The starting design is a nanobody that, as modelled, lies across a helix-turn-helix transcriptional regulator from Cystobacterineae. Every pose and binding effect here comes from structure prediction, and none has been measured.

Target: MSGLRRRILVGPTSRNIAESWKAPRAAVLRPIQESFFEQRALELTYRANDVRTVRVVEPHYLLLSWPAWFLLVWDHLRGAVRMLRVDRIESARLTGSTFRVRSSESMLATLGDVFAAL

Starting nanobody: QVQLQESGGGLVQPGGSLRLSCAASGSISDMLTMGWYRQAPGKQREQVATILSTGIIDYADSVKGRFTISRDNAKNTVYLQMNSLKPEDTAVYYCNALPEYSRRGNANSWGQGTQVTVSS

Here is the predicted structure of the unmutated complex.
């Protein structure tokens, strides 16, 4: 619990997203929350640019960049750090595999200027 | 915990082929992901190929069209067929697996690696 506040990041306002943002459905949000708080890997379906992908991810940090919620994840499919919009997650299933939280500094370093683009 | 052992590495000329094998100590049918990573001297480990339990496959851009990942659940083995090898493919190749269930804080299992050297 003491480290949970360090797992929530606040970014700049995401004006580019405001008109397209949709609140996530509760049935999708619950397994995401459980994955984040229980530190268990999450299998999810993600839609971007009309392409659906299935991924297995570790959600390490939640980025709040009004109106959007992003997850900073380790993506096991791509073997890379990714930033996922929560509203683009169409379905999610909690798995039984645990993970240890990685440092935000190391993860953000691999993304470059993502915060500037938001 | 599943143990992974890579084999099939070696020295090969440019344009040649190798087939890597990753033998698991237990069933691979329950793995969420299995895949191959590589690390060249002085570089970070990078993903080469990943296969999900659903059969979805992803390749690094640098190997697409040349490498093929596959698995044989009956033999608990994952393969990497490497064709049209280039000197840039020289690295230690590691097998990786993420199980459906693990109570360890880091659920990934890694092999010890097998050296692939592409040289005249």
């Amino acid at each position: 619990m003491s480290g949970l506040r360090r797992r929530i990041l606040v970014g700049p306002t995401s004006r580019n997203i405001a008109e397209s943002w949709k609140a996530p459905r509760a049935a999708v949000l619950r397994p995401i929350q459980e994955s984040f708080f229980e530190q268990r890997a999450l299998e999810l379906t993600y839609r971007a640019n009309d392409v659906r992908t299935v991924r297995v991810v570790e959600p390490h940090y939640l980025l709040l960049s009004w109106p959007a919620w992003f997850l900073l994840v380790w993506d096991h499919l791509r073997g890379a750090v990714r930033m996922l919009r929560v509203d683009r997650i169409e379905s999610a299933r909690l798995t039984g595999s645990t993970f240890r939280v990685r440092s935000s500094e190391s993860m953000l370093a691999t993304l470059g200027d993502v915060f500037a683009a938001l | 915990q599943v143990q992974l052992q890579e084999s099939g590495g070696g020295l090969v000329q440019p344009g040649g082929s190798l087939r890597l094998s990753c033998a698991a100590s237990g069933s691979i049918s329950d793995m969420l992901t299995m895949g191959w990573y590589r690390q060249a001297p002085g570089k970070q480990r990078e993903q080469v190929a990943t296969i999900l339990s659903t059969g979805i496959i992803d390749y690094a851009d640098s190997v697409k069209g040349r490498f093929t990942i596959s698995r044989d659940n009956a033999k608990n083995t994952v393969y990497l067929q490497m064709n049209s090898l280039k000197p840039e493919d020289t690295a230690v190749y590691y097998c990786n697996a993420l199980p459906e269930y693990s109570r360890r804080g880091n659920a990934n299992s890694w092999g010890q690696g097998t050296q692939v050297t592409v040289s005249s």

Residues are numbered sequentially along each chain, not by an antibody scheme. The binder's CDR1 rests on target V56 and T95. CDR2 and the nearby framework cover target V54 and the L77–G79 stretch, while CDR3 follows the target's G96–F99 loop, largely through backbone hydrogen bonds. Each step alters the baseline, meaning the best design so far.

Problem: Does the binder swap L98I damage predicted binding?

Solution: It does, badly. In CDR3, L98 packs against target H76 and S97, but with isoleucine the model finds no convincing pose. Isoleucine branches closer to the backbone, so the likely problem is shape rather than size.

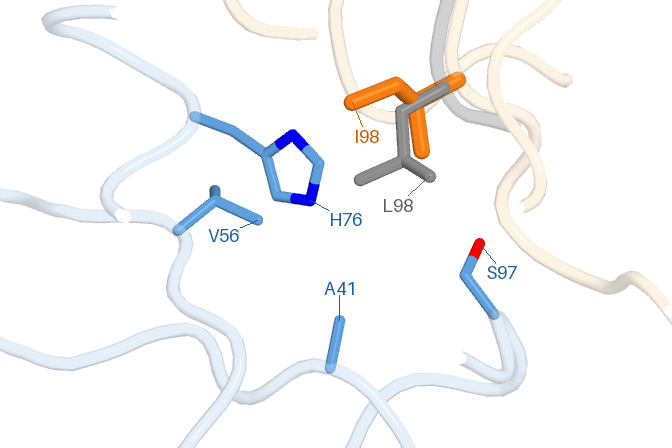
L98I near target H76 and S97, with the old side chain gray, the new one orange and target residues blue. Dashes in these pictures mark polar contacts in a single prediction; the text follows the consensus of the predictions, so the two can differ.

Problem: Does pairing L32Q with L98I reduce predicted affinity?

Solution: Yes, sharply. The binder's L32, in CDR1, normally leans on target V56 and T95, and this variant has no reliable placement. L98I does that much by itself, so we learn little about the glutamine.

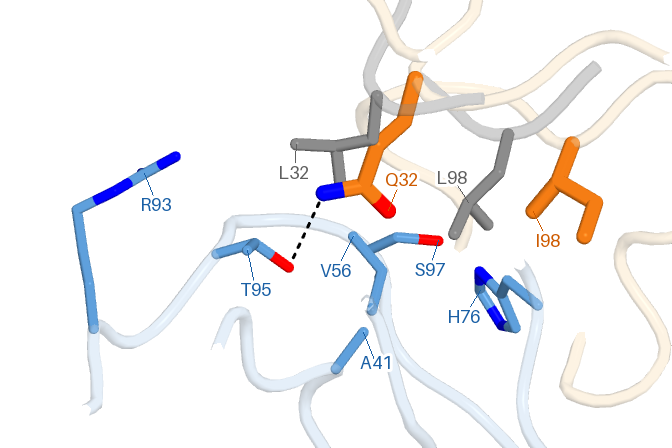
L32Q and L98I with target V56, H76, T95 and S97.

Problem: Does N106W leave predicted binding better or worse than the baseline?

Solution: Much worse. The binder's N106, in CDR3, only grazes target T98 and R100. Tryptophan does pack against that arginine, so the contacts don't explain the loss, though the large ring may be awkward for the loop.

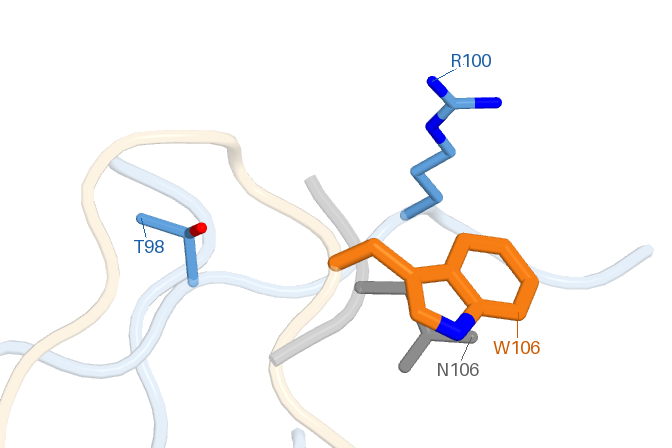
N106W beside target T98 and R100.

Problem: Is binding predicted to be tighter or looser after L32S?

Solution: Far looser. The binder loses its dependable pose, along with leucine's packing on target V56 and T95. Serine is small and polar, and probably cannot cover that patch.

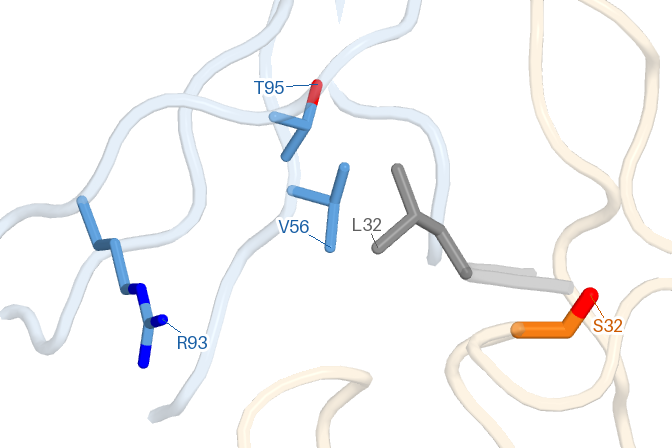
L32S with target V56, R93 and T95.

Problem: Is L52F favourable or unfavourable for modelled binding?

Solution: Strongly unfavourable. In CDR2, L52 nestles against target V54 and L77, whereas the phenylalanine variant cannot be placed with confidence. Both residues are hydrophobic, which suggests the rigid ring is too bulky here.

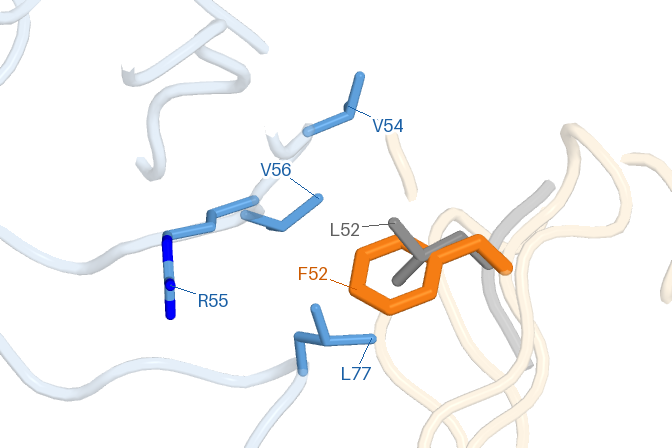
L52F laid onto the earlier design's pose, near target V54, V56 and L77.

Problem: Would T54N help or hurt the predicted interaction?

Solution: Hurt. Threonine and asparagine at this CDR2 position both just brush target E43, and the binder's Y37 even gains a hydrogen bond to the backbone of target H76. The contacts leave the decline unexplained.

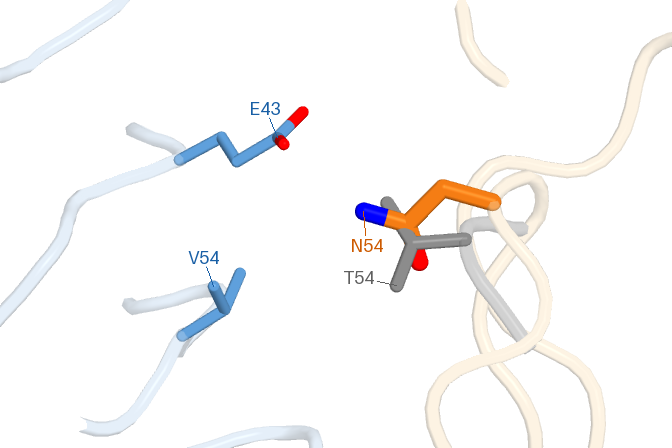
T54N with target E43 and V54.

Problem: Does combining T33Q, L98Q, Y101I and S102D damage predicted binding?

Solution: It does, severely. In the baseline, binder T33 packs on target V56 and L98 on target H76 and S97, while binder Y101 and S102 meet target G96 through packing and a backbone hydrogen bond, respectively. No trustworthy pose survives. Polar glutamines may suit the packing sites poorly, but no single swap can be blamed.

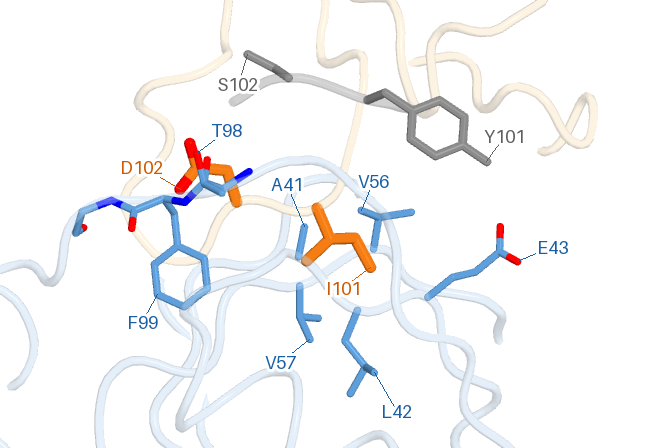
Y101I and S102D laid onto the earlier design's pose, with target residues including V56, T98, F99 and R100.

Problem: Does T33V reduce the binder's predicted affinity?

Solution: No, it raises it. This CDR1 residue keeps its contact with target V56 and now packs on target H76 too. Valine has threonine's shape with a methyl in place of the hydroxyl, which plausibly suits these nonpolar contacts. T33V joins the baseline.

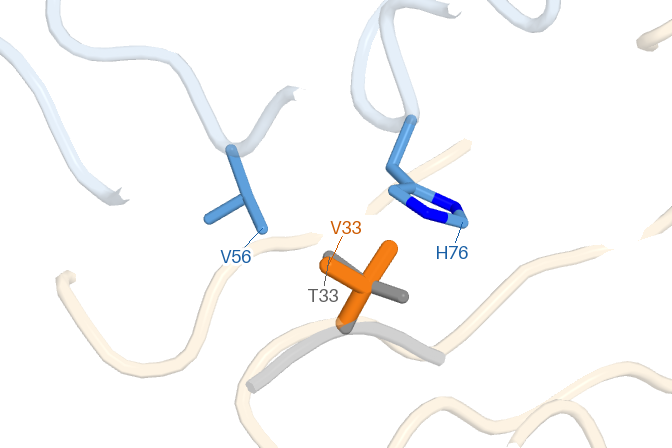
T33V against target V56 and H76.

Problem: With L52I and E100G, is predicted binding better or worse than the baseline?

Solution: Neither; it looks about equal. Binder I52 keeps target V54 but lets go of target L77. In CDR3, replacing E100 with glycine removes a salt bridge to target R93 and hydrogen bonds to target S97, while the backbone bond to target G96 remains. The binder's S102 also rearranges its bonds to target T98, perhaps compensating. The salt bridge seems dispensable in this combination, and neither swap is kept.

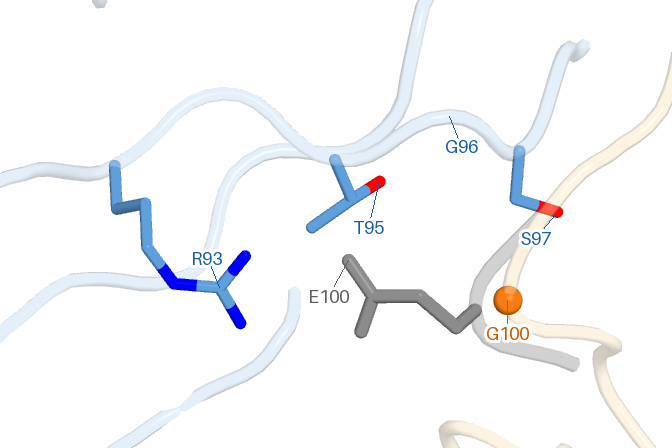
E100G with target R93, G96 and S97.

Problem: Is modelled binding tighter or looser after L98F and A107G?

Solution: Tighter. Binder L98 touches only target H76 in this baseline, while phenylalanine also reaches target A41, V56 and S97. Glycine at binder position 107 gives up alanine's packing on S97, but CDR3 gains backbone hydrogen bonds to target S97 and F99. A better-filled pocket or a more flexible loop could be responsible. Both swaps carry forward.

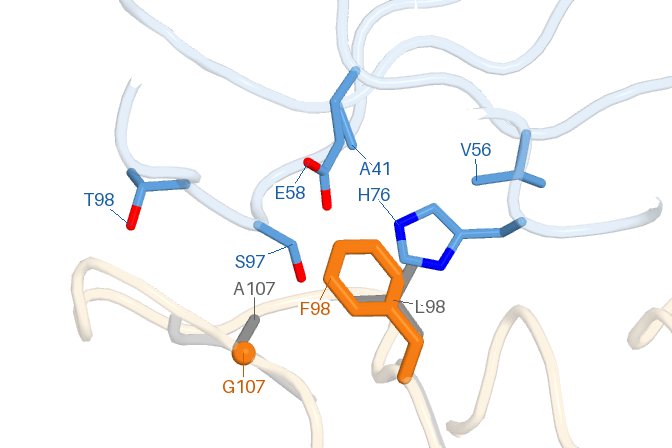
L98F and A107G with target A41, V56, H76, S97 and T98.

Problem: Is the set S53R, F98L, R104G and N106Q favourable or unfavourable for predicted binding?

Solution: Favourable. Binder Q106, longer than the asparagine that hardly met the target, hydrogen-bonds to target E58 and the backbone of target R100, and packs on target F99. Binder G104 makes a backbone hydrogen bond to target T98, which arginine only skimmed. Binder S102 and G107 also gain bonds to T98, although several bonds to target S97 disappear.

Meanwhile, restoring binder L98 surrenders target A41 and V56. In CDR2, S53 has no steady contact, and its replacement puts a positive charge near target R93, normally a liability. The new CDR3 bonds may outweigh these costs, but no swap is tested alone. All four enter the baseline.

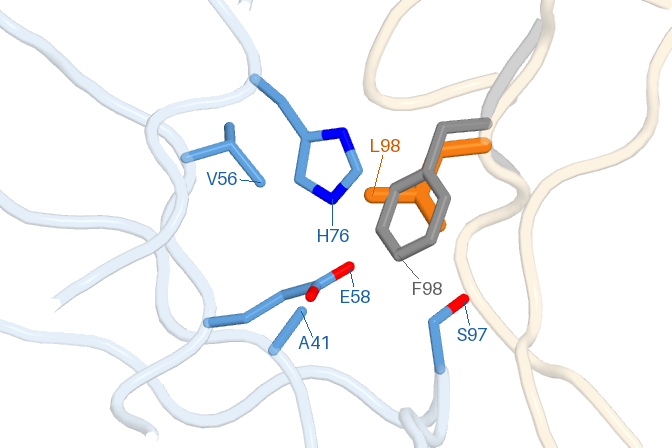
F98L with target A41, V56, H76 and S97.

Problem: Would the binder swap D58E help or hurt the modelled interaction?

Solution: Neither, really. In CDR2, D58 packs on target L77 and forms a salt bridge with target R78. The longer glutamate packs against both without the bridge, so one contact may make up for the other. The baseline keeps D58.

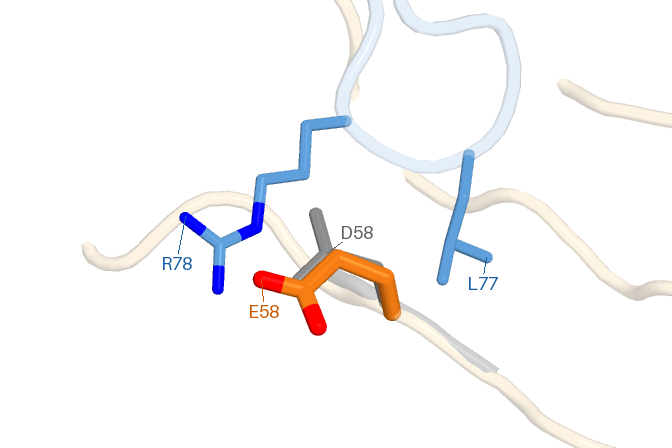
Binder D58E beside target L77 and R78.

Problem: Does E100D damage predicted binding?

Solution: It does, heavily. Aspartate keeps the salt bridge to target R93, but trades the backbone-to-backbone bonds with target G96 and S97 for a side-chain bond to the G96 backbone. Further along, binder G105 loses its bond to target F99, and Q106 loses target E58 and F99. Since glycine is tolerated here in an earlier pairing, the shorter acid probably does harm by pulling CDR3 out of line.

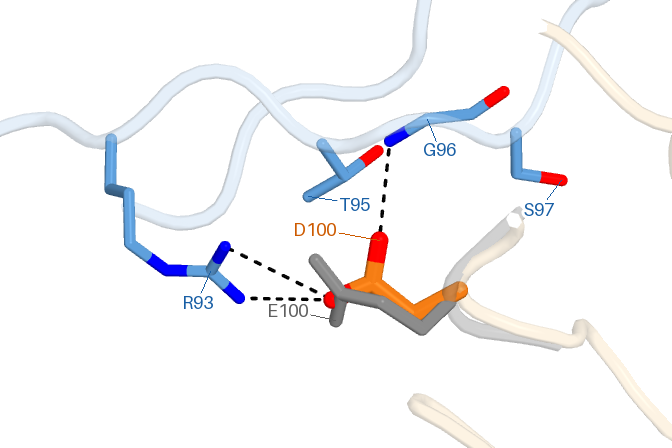
E100D with target R93, G96 and S97.

Problem: Does E100D together with G105F reduce predicted affinity?

Solution: Yes, though less than E100D alone. Binder D100 again bridges to target R93 and now packs on target T95. F105 exchanges glycine's backbone bonds to target T98 and F99 for packing on target R40 and G96. Binder Q106 and G107 find new backbone bonds, while P99, Y101 and S102 lose contacts. The ring seems to offer a rearranged loop partial compensation, and the baseline stands.

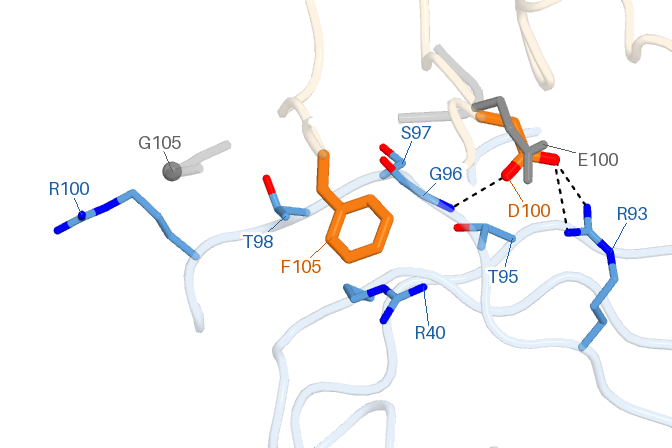
E100D and G105F with target R40, R93, T95, G96 and T98.

Problem: Does I56D leave predicted binding better or worse than the baseline?

Solution: Neither; the two are about level. The binder's I56, in CDR2, packs on target V54 and L77. Aspartate keeps only V54, while binder L32 regains contact with target V56. Tolerating a charge suggests that this position is partly exposed to water. The swap is not kept.

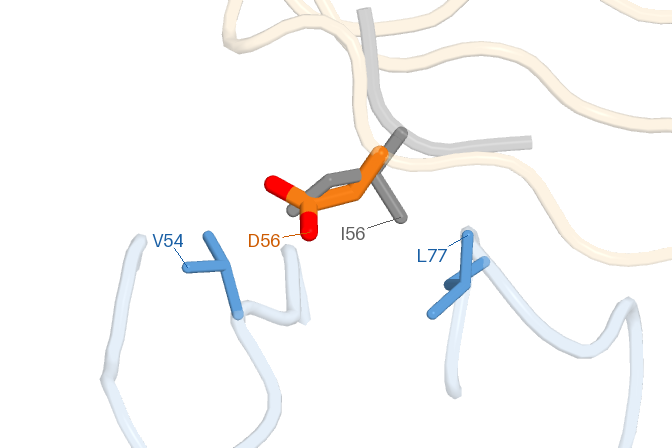
I56D near target V54 and L77.

Problem: Is binding expected to be tighter or looser after Y101Q?

Solution: Much the same. The binder's Y101 lies against target G96, while glutamine makes only glancing contact with G96 and S97. The ring apparently contributes little, and the baseline is unchanged.

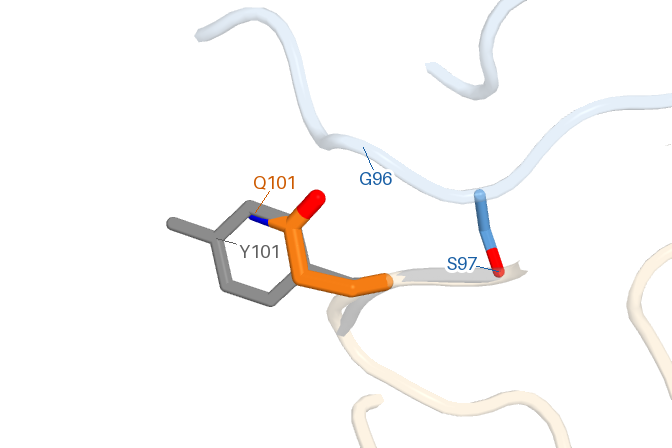
Y101Q with target G96 and S97.

The best design carries T33V, S53R, R104G, N106Q and A107G, with position 98 back at leucine. It is predicted to bind far better than the start, with a confidently modelled interface.

Final nanobody: QVQLQESGGGLVQPGGSLRLSCAASGSISDMLVMGWYRQAPGKQREQVATILRTGIIDYADSVKGRFTISRDNAKNTVYLQMNSLKPEDTAVYYCNALPEYSRGGQGNSWGQGTQVTVSS

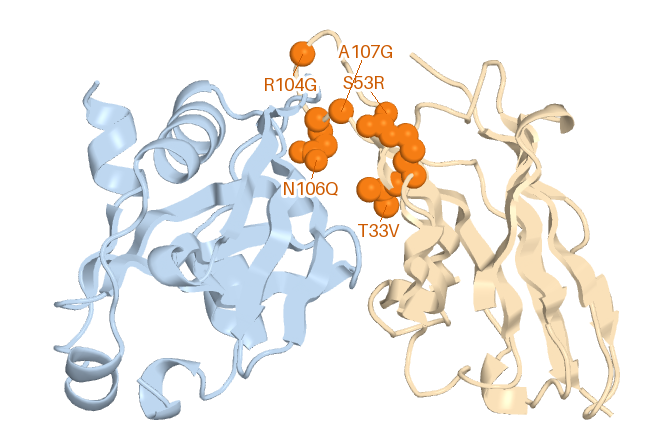
The whole final complex, with the target pale blue, the binder pale orange and side chains that differ from the start as orange spheres.

For this target, the predictions favor well-fitted hydrophobic side chains over its V54, V56, H76, L77 and T95. On the binder, that means leucine at 32, valine at 33, an aliphatic residue at 52, and leucine or possibly phenylalanine at 98. Binder Q47 and T50, never varied, hydrogen-bond to the backbone of target L77.

They also favor a CDR3 that stays hydrogen-bonded along target G96–R100. The best arrangement uses binder E100, S102, glycines at 104, 105 and 107, and Q106, although several of these are only tested in groups. Binder positions 56 and 101 look more forgiving, and 58 accepts either acid.

The binder residues the predictions argue against are serine at 32, phenylalanine at 52, asparagine at 54, isoleucine at 98, aspartate at 100 and tryptophan at 106. Several look like mild substitutions, which suggests that this surface is as particular about shape as about chemistry.